# Side-chain changes in a minibinder against PhoU

The binder covers a largely helical surface of the phosphate-specific transport system accessory protein PhoU from Planctomycetota, where aliphatic side chains lie among acidic and basic ones, bordered by loops. The effects on binding described here, like the structures, come from computation rather than measurement.

Target sequence: MTRHIEHHIAQLKDSILRFGTIVEESISLSNTALFKQDVVLAQKVIANDAEIDRIEVELEEECLKVLALYQPVAADLRFVVAVLKINNDLERIGDLASNIAKTVSRLTTTGPFKLPQEISIMAKQAEEMVKKSLDAVVKADSDLARQIREEDDVVDAGRQAVHRLVVQQIQESPEKVESLLQINSVSKHLERIADMATNIAEDVIYMVTGEIVRHRHGDDIKST

Starting design, 64 residues: SDEAFAREHIDLVRFEARSGRFPRLVQALAPSLMRFVAENPSVTEETRRDASELDREVKRAAAQ

This is the structural model for those sequences.
């Protein structure tokens, strides 16, 4: 009995880690396409989103089958539940990377564009948070996962700074409104990628400890 | 212990049902909880009642 579920658990672990690698590459390539203004690379990231969608559907079905057929308990239950939730967060990150890549094409229609430094800071931080969250999955490291939840403040601050800059620049140069709205959209996508990394971190904490972690960030604290 | 796991399972189903983020997960977890409670006599009657009440809540929500 335990040998059968151990096989499925091992397969799920391999699958989520391979999926994580694919999504990490999409983030890296979308950021590279953005900073190098590389439309061809952007199109490759966009095209890969369909594969990411298929992987997520297949892995979700496998998790649900394992729950139904083997009815795992204790650590095995936590693991399958965590993989199912991490799988969803990874697909959302892949979709957001594709959306960033789409903005590259829109931004380059009128020639080269300039990105605010805040976008570079946010992009590096969001990518690092995803890498750390997947490292926490690999290592079952709840301490690393708790650290990641606190790193979202840098990305949140960057989003607010980009928003203020965009509003100011629209007022000063209204003819640039379309490109400035695309830059604002990029900052929103990067912030959402960081949010998904914190969701993955919460799932790791649950997987390791059984603790269901409530979302922690400045907005939640202020609203309570 | 079976009681402690039953309580953890209830807490998980309740949390996920209230969040609404993973409805298919909730639909998979609720039957698993009810089977666990039925198959493990050391689970207390209070916990069995809590599980049954939660299962009805989940089924009611799914019917919408």
């Amino acid at each position: 009995m335990t040998r059968h579920i151990e096989h499925h658990i091992a397969q799920l672990k391999d699958s989520i880690l391979r999926f994580g690698t694919i999504v990490e590459e999409s983030i890296s390539l979308s950021n590279t396409a953005l900073f190098k203004q590389d439309v061809v690379l952007a199109q490759k990231v966009i095209a890969n989103d369909a594969e990411i969608d298929r992987i997520e559907v297949e892995l979700e079905e496998e998790c649900l089958k394992v729950l139904a057929l083997y009815q795992p308990v204790a650590a095995d239950l936590r693991f399958v539940v965590a993989v199912l939730k991490i799988n969803n967060d990874l697909e959302r990150i892949g979709d957001l990377a594709s959306n960033i890549a789409k903005t590259v094409s829109r931004l380059t229609t009128t020639g080269p564009f300039k990105l605010p430094q805040e976008i570079s800071i946010m992009a590096k931080q969001a990518e690092e948070m995803v890498k750390k969250s997947l490292d926490a999955v690999v290592k079952a490291d709840s301490d690393l996962a708790r650290q990641i939840r606190e790193e979202d403040d840098v990305v949140d601050a960057g989003r607010q700074a980009v928003h203020r800059l965009v509003v100011q620049q629209i007022q000063e140069s209204p003819e640039k409104v379309e490109s400035l709205l695309q830059i604002n959209s990029v900052s929103k996508h990067l912030e959402r990628i960081a949010d998904m990394a914190t969701n993955i971190a919460e799932d790791v904490i649950y997987m390791v400890t059984g603790e269901i972690v409530r979302h922690r960030h400045g907005d939640d604290i202020k609203s309570t | 212990s079976d009681e402690a796991f039953a309580r953890e399972h209830i807490d998980l189903v309740r949390f996920e049902a209230r969040s609404g983020r993973f409805p298919r997960l909730v639909q998979a977890l609720a039957p698993s909880l009810m089977r666990f409670v039925a198959e493990n006599p050391s689970v207390t009657e209070e916990t069995r009642r809590d599980a049954s009440e939660l299962d009805r809540e989940v089924k009611r929500a799914a019917a919408q």

The binder meets this surface with its first two helices and the loop between them. Each round makes one change to the template, the best design so far, and is judged against it.

## Round 1: D50I

D50I is predicted to weaken binding. Neither aspartate nor isoleucine makes steady contact with the target from this position in binder helix 3, so the contacts do not explain the loss. The template keeps Asp50.

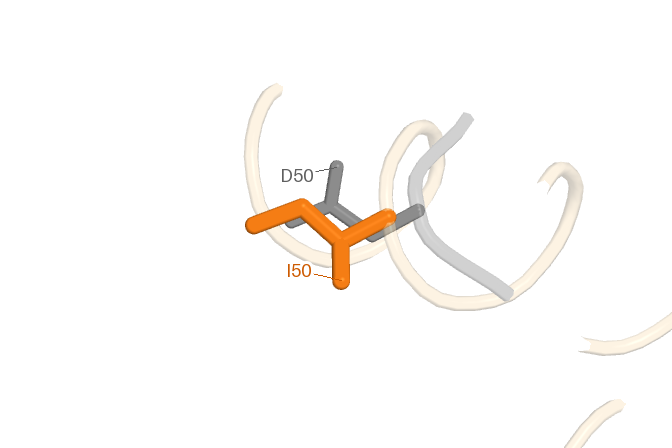
D50I, with the old side chain in gray and the new in orange; target residues, blue in other close-ups, are too distant to be drawn. Here and below, any dashes link polar atoms that lie close in one sampled model; the text goes by what most predictions agree on, which may be fewer bonds.

## Round 2: P31A

Predicted binding is essentially unchanged by P31A. Proline and alanine both lack a lasting target contact at this helix 2 position. The binder's nearby Arg35 gains a hydrogen bond to the backbone of target Ala68, but with no evident benefit, and the change is not adopted.

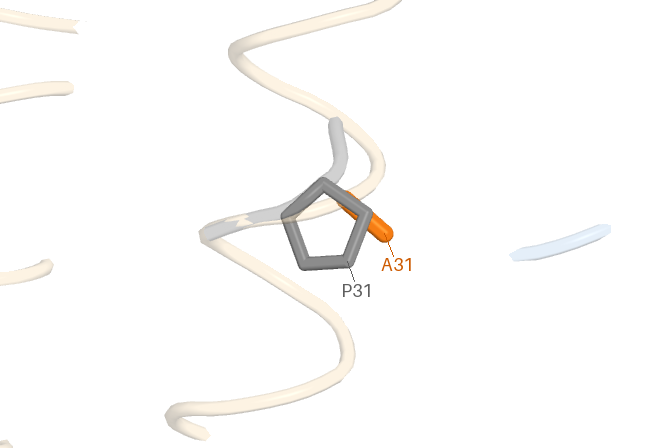
P31A, with no target residue near enough to draw.

## Round 3: R14E

R14E is predicted to leave binding about the same. Neither side chain engages the target from this point on binder helix 1, which probably explains why a reversal of charge is tolerated. Arg14 stays.

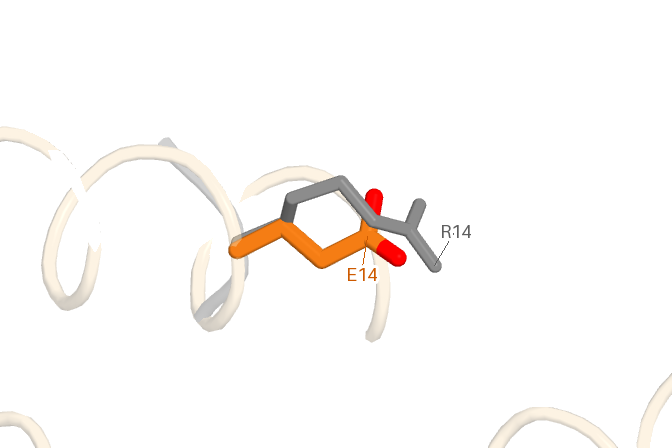
R14E, with no target residue within drawing range.

## Round 4: R24S

The change R24S is predicted to diminish binding. In binder helix 2, Arg24 forms salt bridges with target Glu60 and Glu61 and rests against target Leu64. Serine keeps the leucine contact, but it is short and uncharged, and the loss of the salt bridges is the likely cost. The template retains arginine.

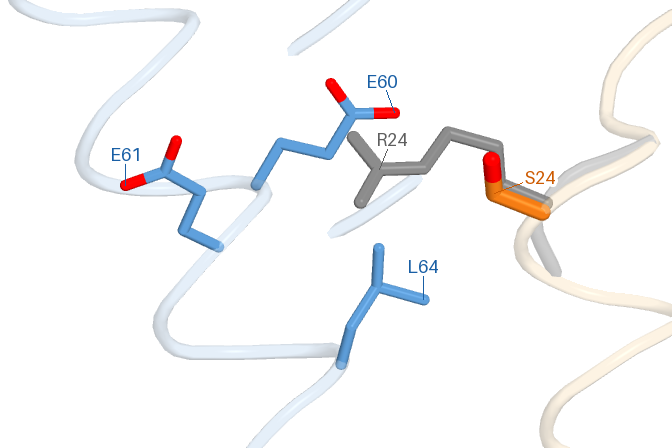
R24S beside target Glu60, Glu61 and Leu64.

## Round 5: F22Y

F22Y is predicted to weaken binding. Phe22, in the binder's loop, lies against target Leu84, Lys85 and Asn88. Tyrosine loses the Leu84 contact, and binder Glu16 stops packing against target Lys85. The added hydroxyl may shift the ring away from the nonpolar part of this site. Phe22 is kept.

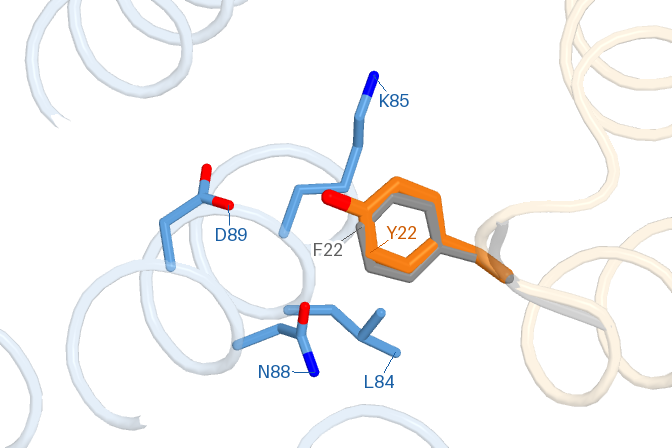
F22Y with target Leu84, Lys85, Asn88 and Asp89.

## Round 6: F15K

With F15K, binding is predicted to weaken sharply. Phe15 in binder helix 1 rests on target Ile212. Lysine still reaches that residue, but brings a positive charge close to target Lys85, while binder Leu12 loses its own contact with Ile212. Repulsion and poorer hydrophobic packing plausibly act together, and the change is discarded.

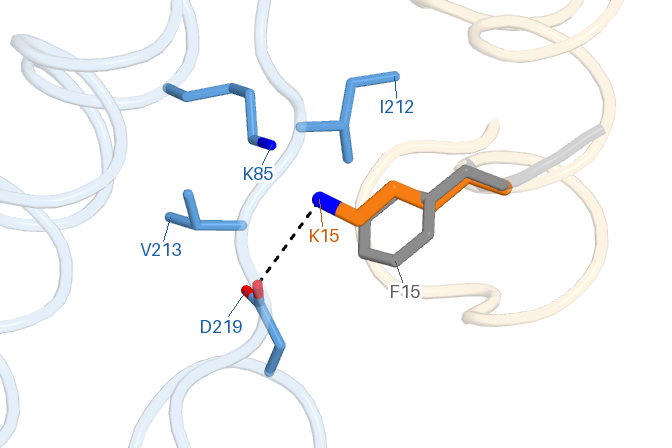
F15K with target Lys85, Ile212, Val213 and Asp219.

## Round 7: F22H

F22H is predicted to diminish binding greatly. Like tyrosine, histidine in the binder's loop keeps target Lys85 and Asn88 but gives up Leu84. The salt bridge from binder Arg21 to target Asp89 also disappears. Both replacements are more polar than phenylalanine, suggesting that the site prefers a wholly nonpolar ring against the leucine. Phe22 remains.

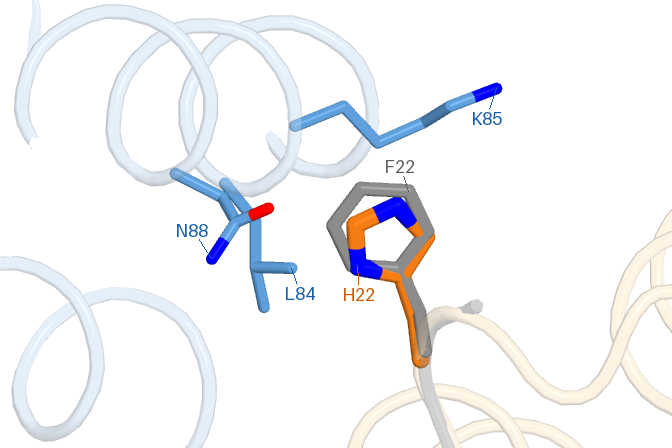
F22H against target Leu84, Lys85 and Asn88.

## Round 8: S32Y

Introducing S32Y is predicted to weaken binding severely. Ser32 in binder helix 2 only grazes target Gln71, whereas tyrosine lies against target Gln71, Val73 and Leu77. Binder Leu29 also gains contact with target Val81, but binder Phe36 loses target Val73. The larger side chain may win its contacts by disturbing the existing fit. The template keeps serine.

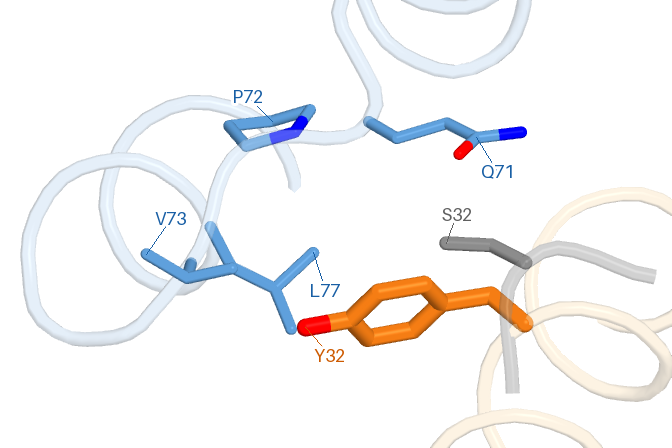
S32Y with target Gln71, Pro72, Val73 and Leu77.

## Round 9: S32F

S32F is predicted to diminish binding by a similarly wide margin. Phenylalanine meets target Gln71 and Val73, and binder Phe36 again parts from Val73. Since this happens with or without a hydroxyl, the likelier cause is the bulk of a ring one helical turn from Phe36. Ser32 is retained.

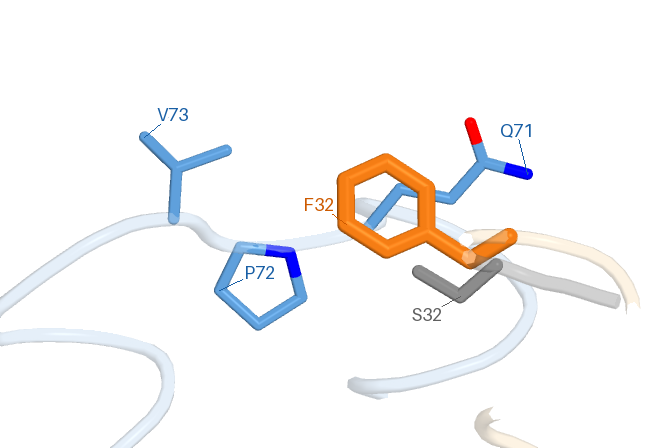
S32F with target Gln71, Pro72 and Val73.

## Round 10: R24D

R24D is predicted to weaken binding drastically. The variant cannot be placed reliably on the target, so its contacts are unknown. Aspartate would, however, put a negative charge where arginine pairs with target Glu60 and Glu61. Repulsion added to lost attraction could explain why it fares worse than neutral serine. Arg24 stays in the template.

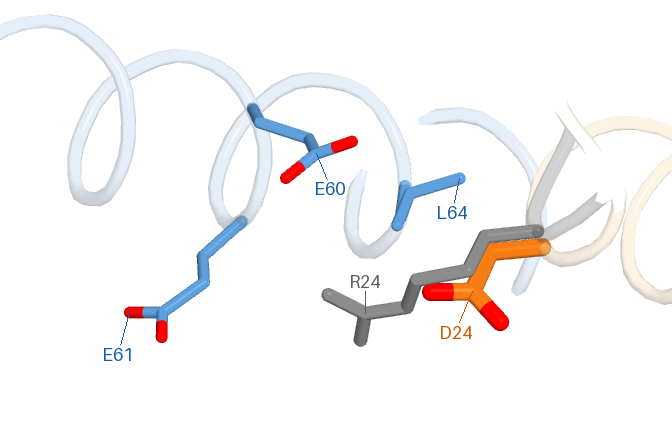
R24D with target Glu60, Glu61 and Leu64.

## Round 11: L25S

Binding is predicted to diminish steeply with L25S. Leu25 in binder helix 2 sits against target Val81, Leu84 and Lys85, while the serine variant yields no dependable model of the complex. A small polar side chain would presumably leave this largely hydrophobic patch unfilled. The change is dropped.

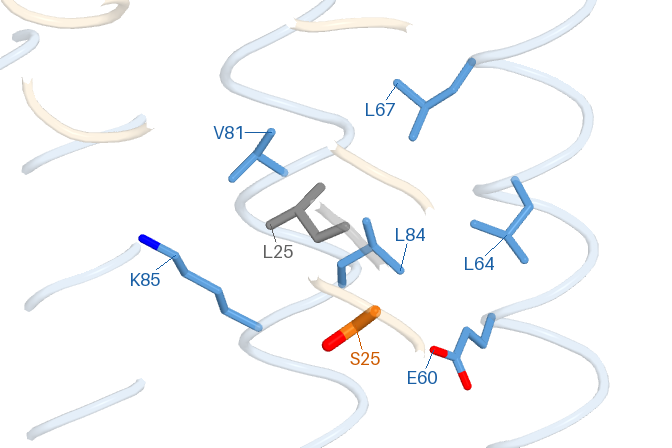
L25S among target Leu64, Leu67, Val81, Leu84 and Lys85.

## Round 12: L25Y

L25Y is also predicted to weaken binding greatly, and the bound arrangement is again uncertain. Tyrosine may be too large and rigid for the space that leucine occupies beside target Val81 and Leu84. Together with serine, it suggests a need for a nonpolar side chain of moderate size. The binder keeps Leu25.

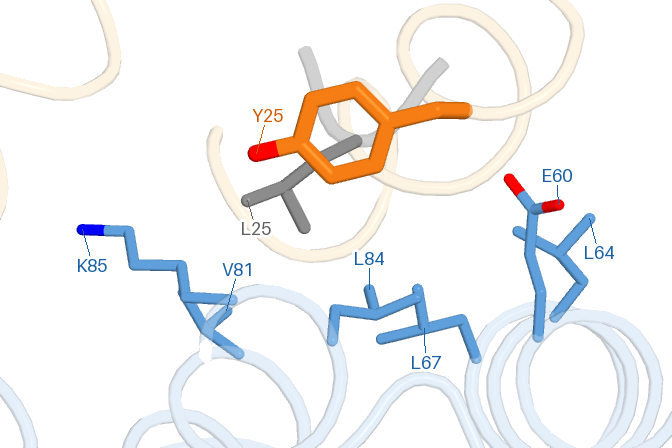
L25Y among target Leu64, Leu67, Val81, Leu84 and Lys85.

## Round 13: F5D

F5D is predicted to strengthen binding. Phe5, early in binder helix 1, touches target Val73, Ala74 and Leu77, of which aspartate keeps only Val73. Binder Leu12 exchanges target Tyr206 and Ile212 for Leu77, and binder Glu16 no longer packs against target Lys85. This net loss of packing does not account for the gain. Aspartate often suits the amino end of a helix, though that explanation is conjecture here. The variant becomes the template.

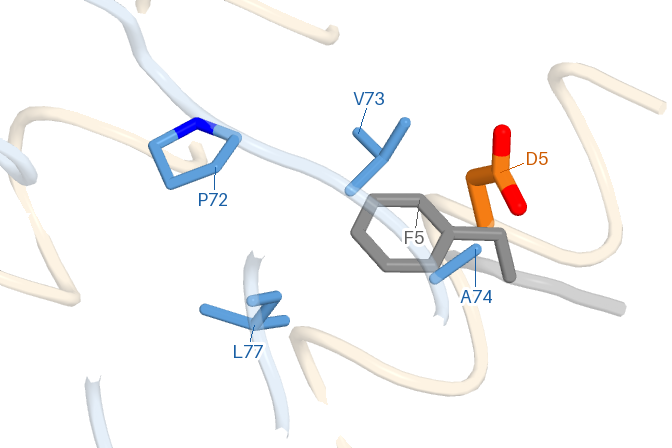
F5D with target Pro72, Val73, Ala74 and Leu77.

## Round 14: V13T

Added to the template carrying F5D, V13T is predicted to boost binding. Threonine resembles valine in shape but is more polar, and neither steadily touches the target from this helix 1 position. Elsewhere, binder Leu12 regains target Tyr206, and binder Arg21 settles against target Asp219 and forms a salt bridge with it. The benefit may therefore be indirect, through a shift in how the helix and loop sit. V13T is carried forward.

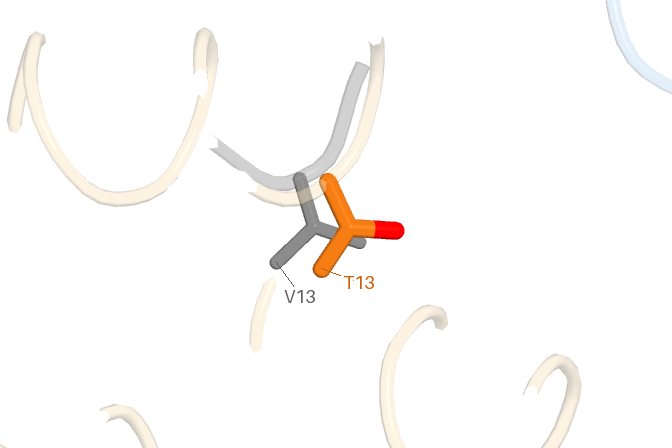
V13T, with no target residue close enough to appear.

## Round 15: E8V

On the F5D/V13T template, E8V is predicted to diminish binding. Glu8 in binder helix 1 forms a salt bridge with target Arg78, whereas the short, nonpolar valine makes no steady contact. Binder Arg21 also loses its hold on target Asp219, and binder Ser32 its contact with target Gln71. The lost charge pairs probably contribute to the decline, and Glu8 is kept.

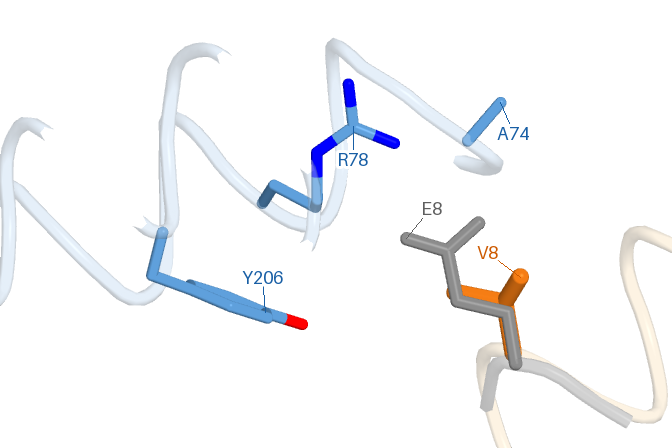
E8V with target Ala74, Arg78 and Tyr206.

## The F5D/V13T design

The best design overall carries F5D/V13T. It is predicted to bind more strongly than the starting design, and its interface is modelled with confidence.

Final sequence: SDEADAREHIDLTRFEARSGRFPRLVQALAPSLMRFVAENPSVTEETRRDASELDREVKRAAAQ

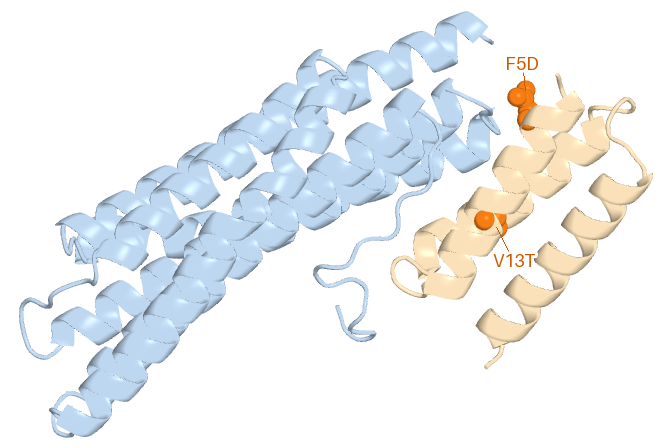
The whole final complex, with the target in pale blue, the binder in pale orange and the F5D/V13T side chains as orange spheres.

The predictions favor a binder with well-fitted nonpolar side chains: Leu25 against target Val81 and Leu84, Phe22 against target Leu84, Lys85 and Asn88, and Phe15 against target Ile212. They also favor complementary charges, with binder Arg24 facing target Glu60 and Glu61, and binder Glu8 facing target Arg78. Binder Glu16 and Arg21 pair with target Lys85 and Asp219 respectively, although neither is varied directly and Arg21 also lies near the like charge of target Arg92. In binder helix 1, Asp5 and Thr13 are preferred to the original hydrophobic residues, for reasons the contacts leave unsettled.

The same predictions disfavor more polar rings at binder position 22, serine or tyrosine at 25, lysine at 15, and loss of the charge at 8 or 24, especially its reversal at 24. Away from the interface, isoleucine at 50 is also unfavorable. Position 32 appears best kept small, since aromatic rings there add contacts yet are predicted to weaken binding greatly.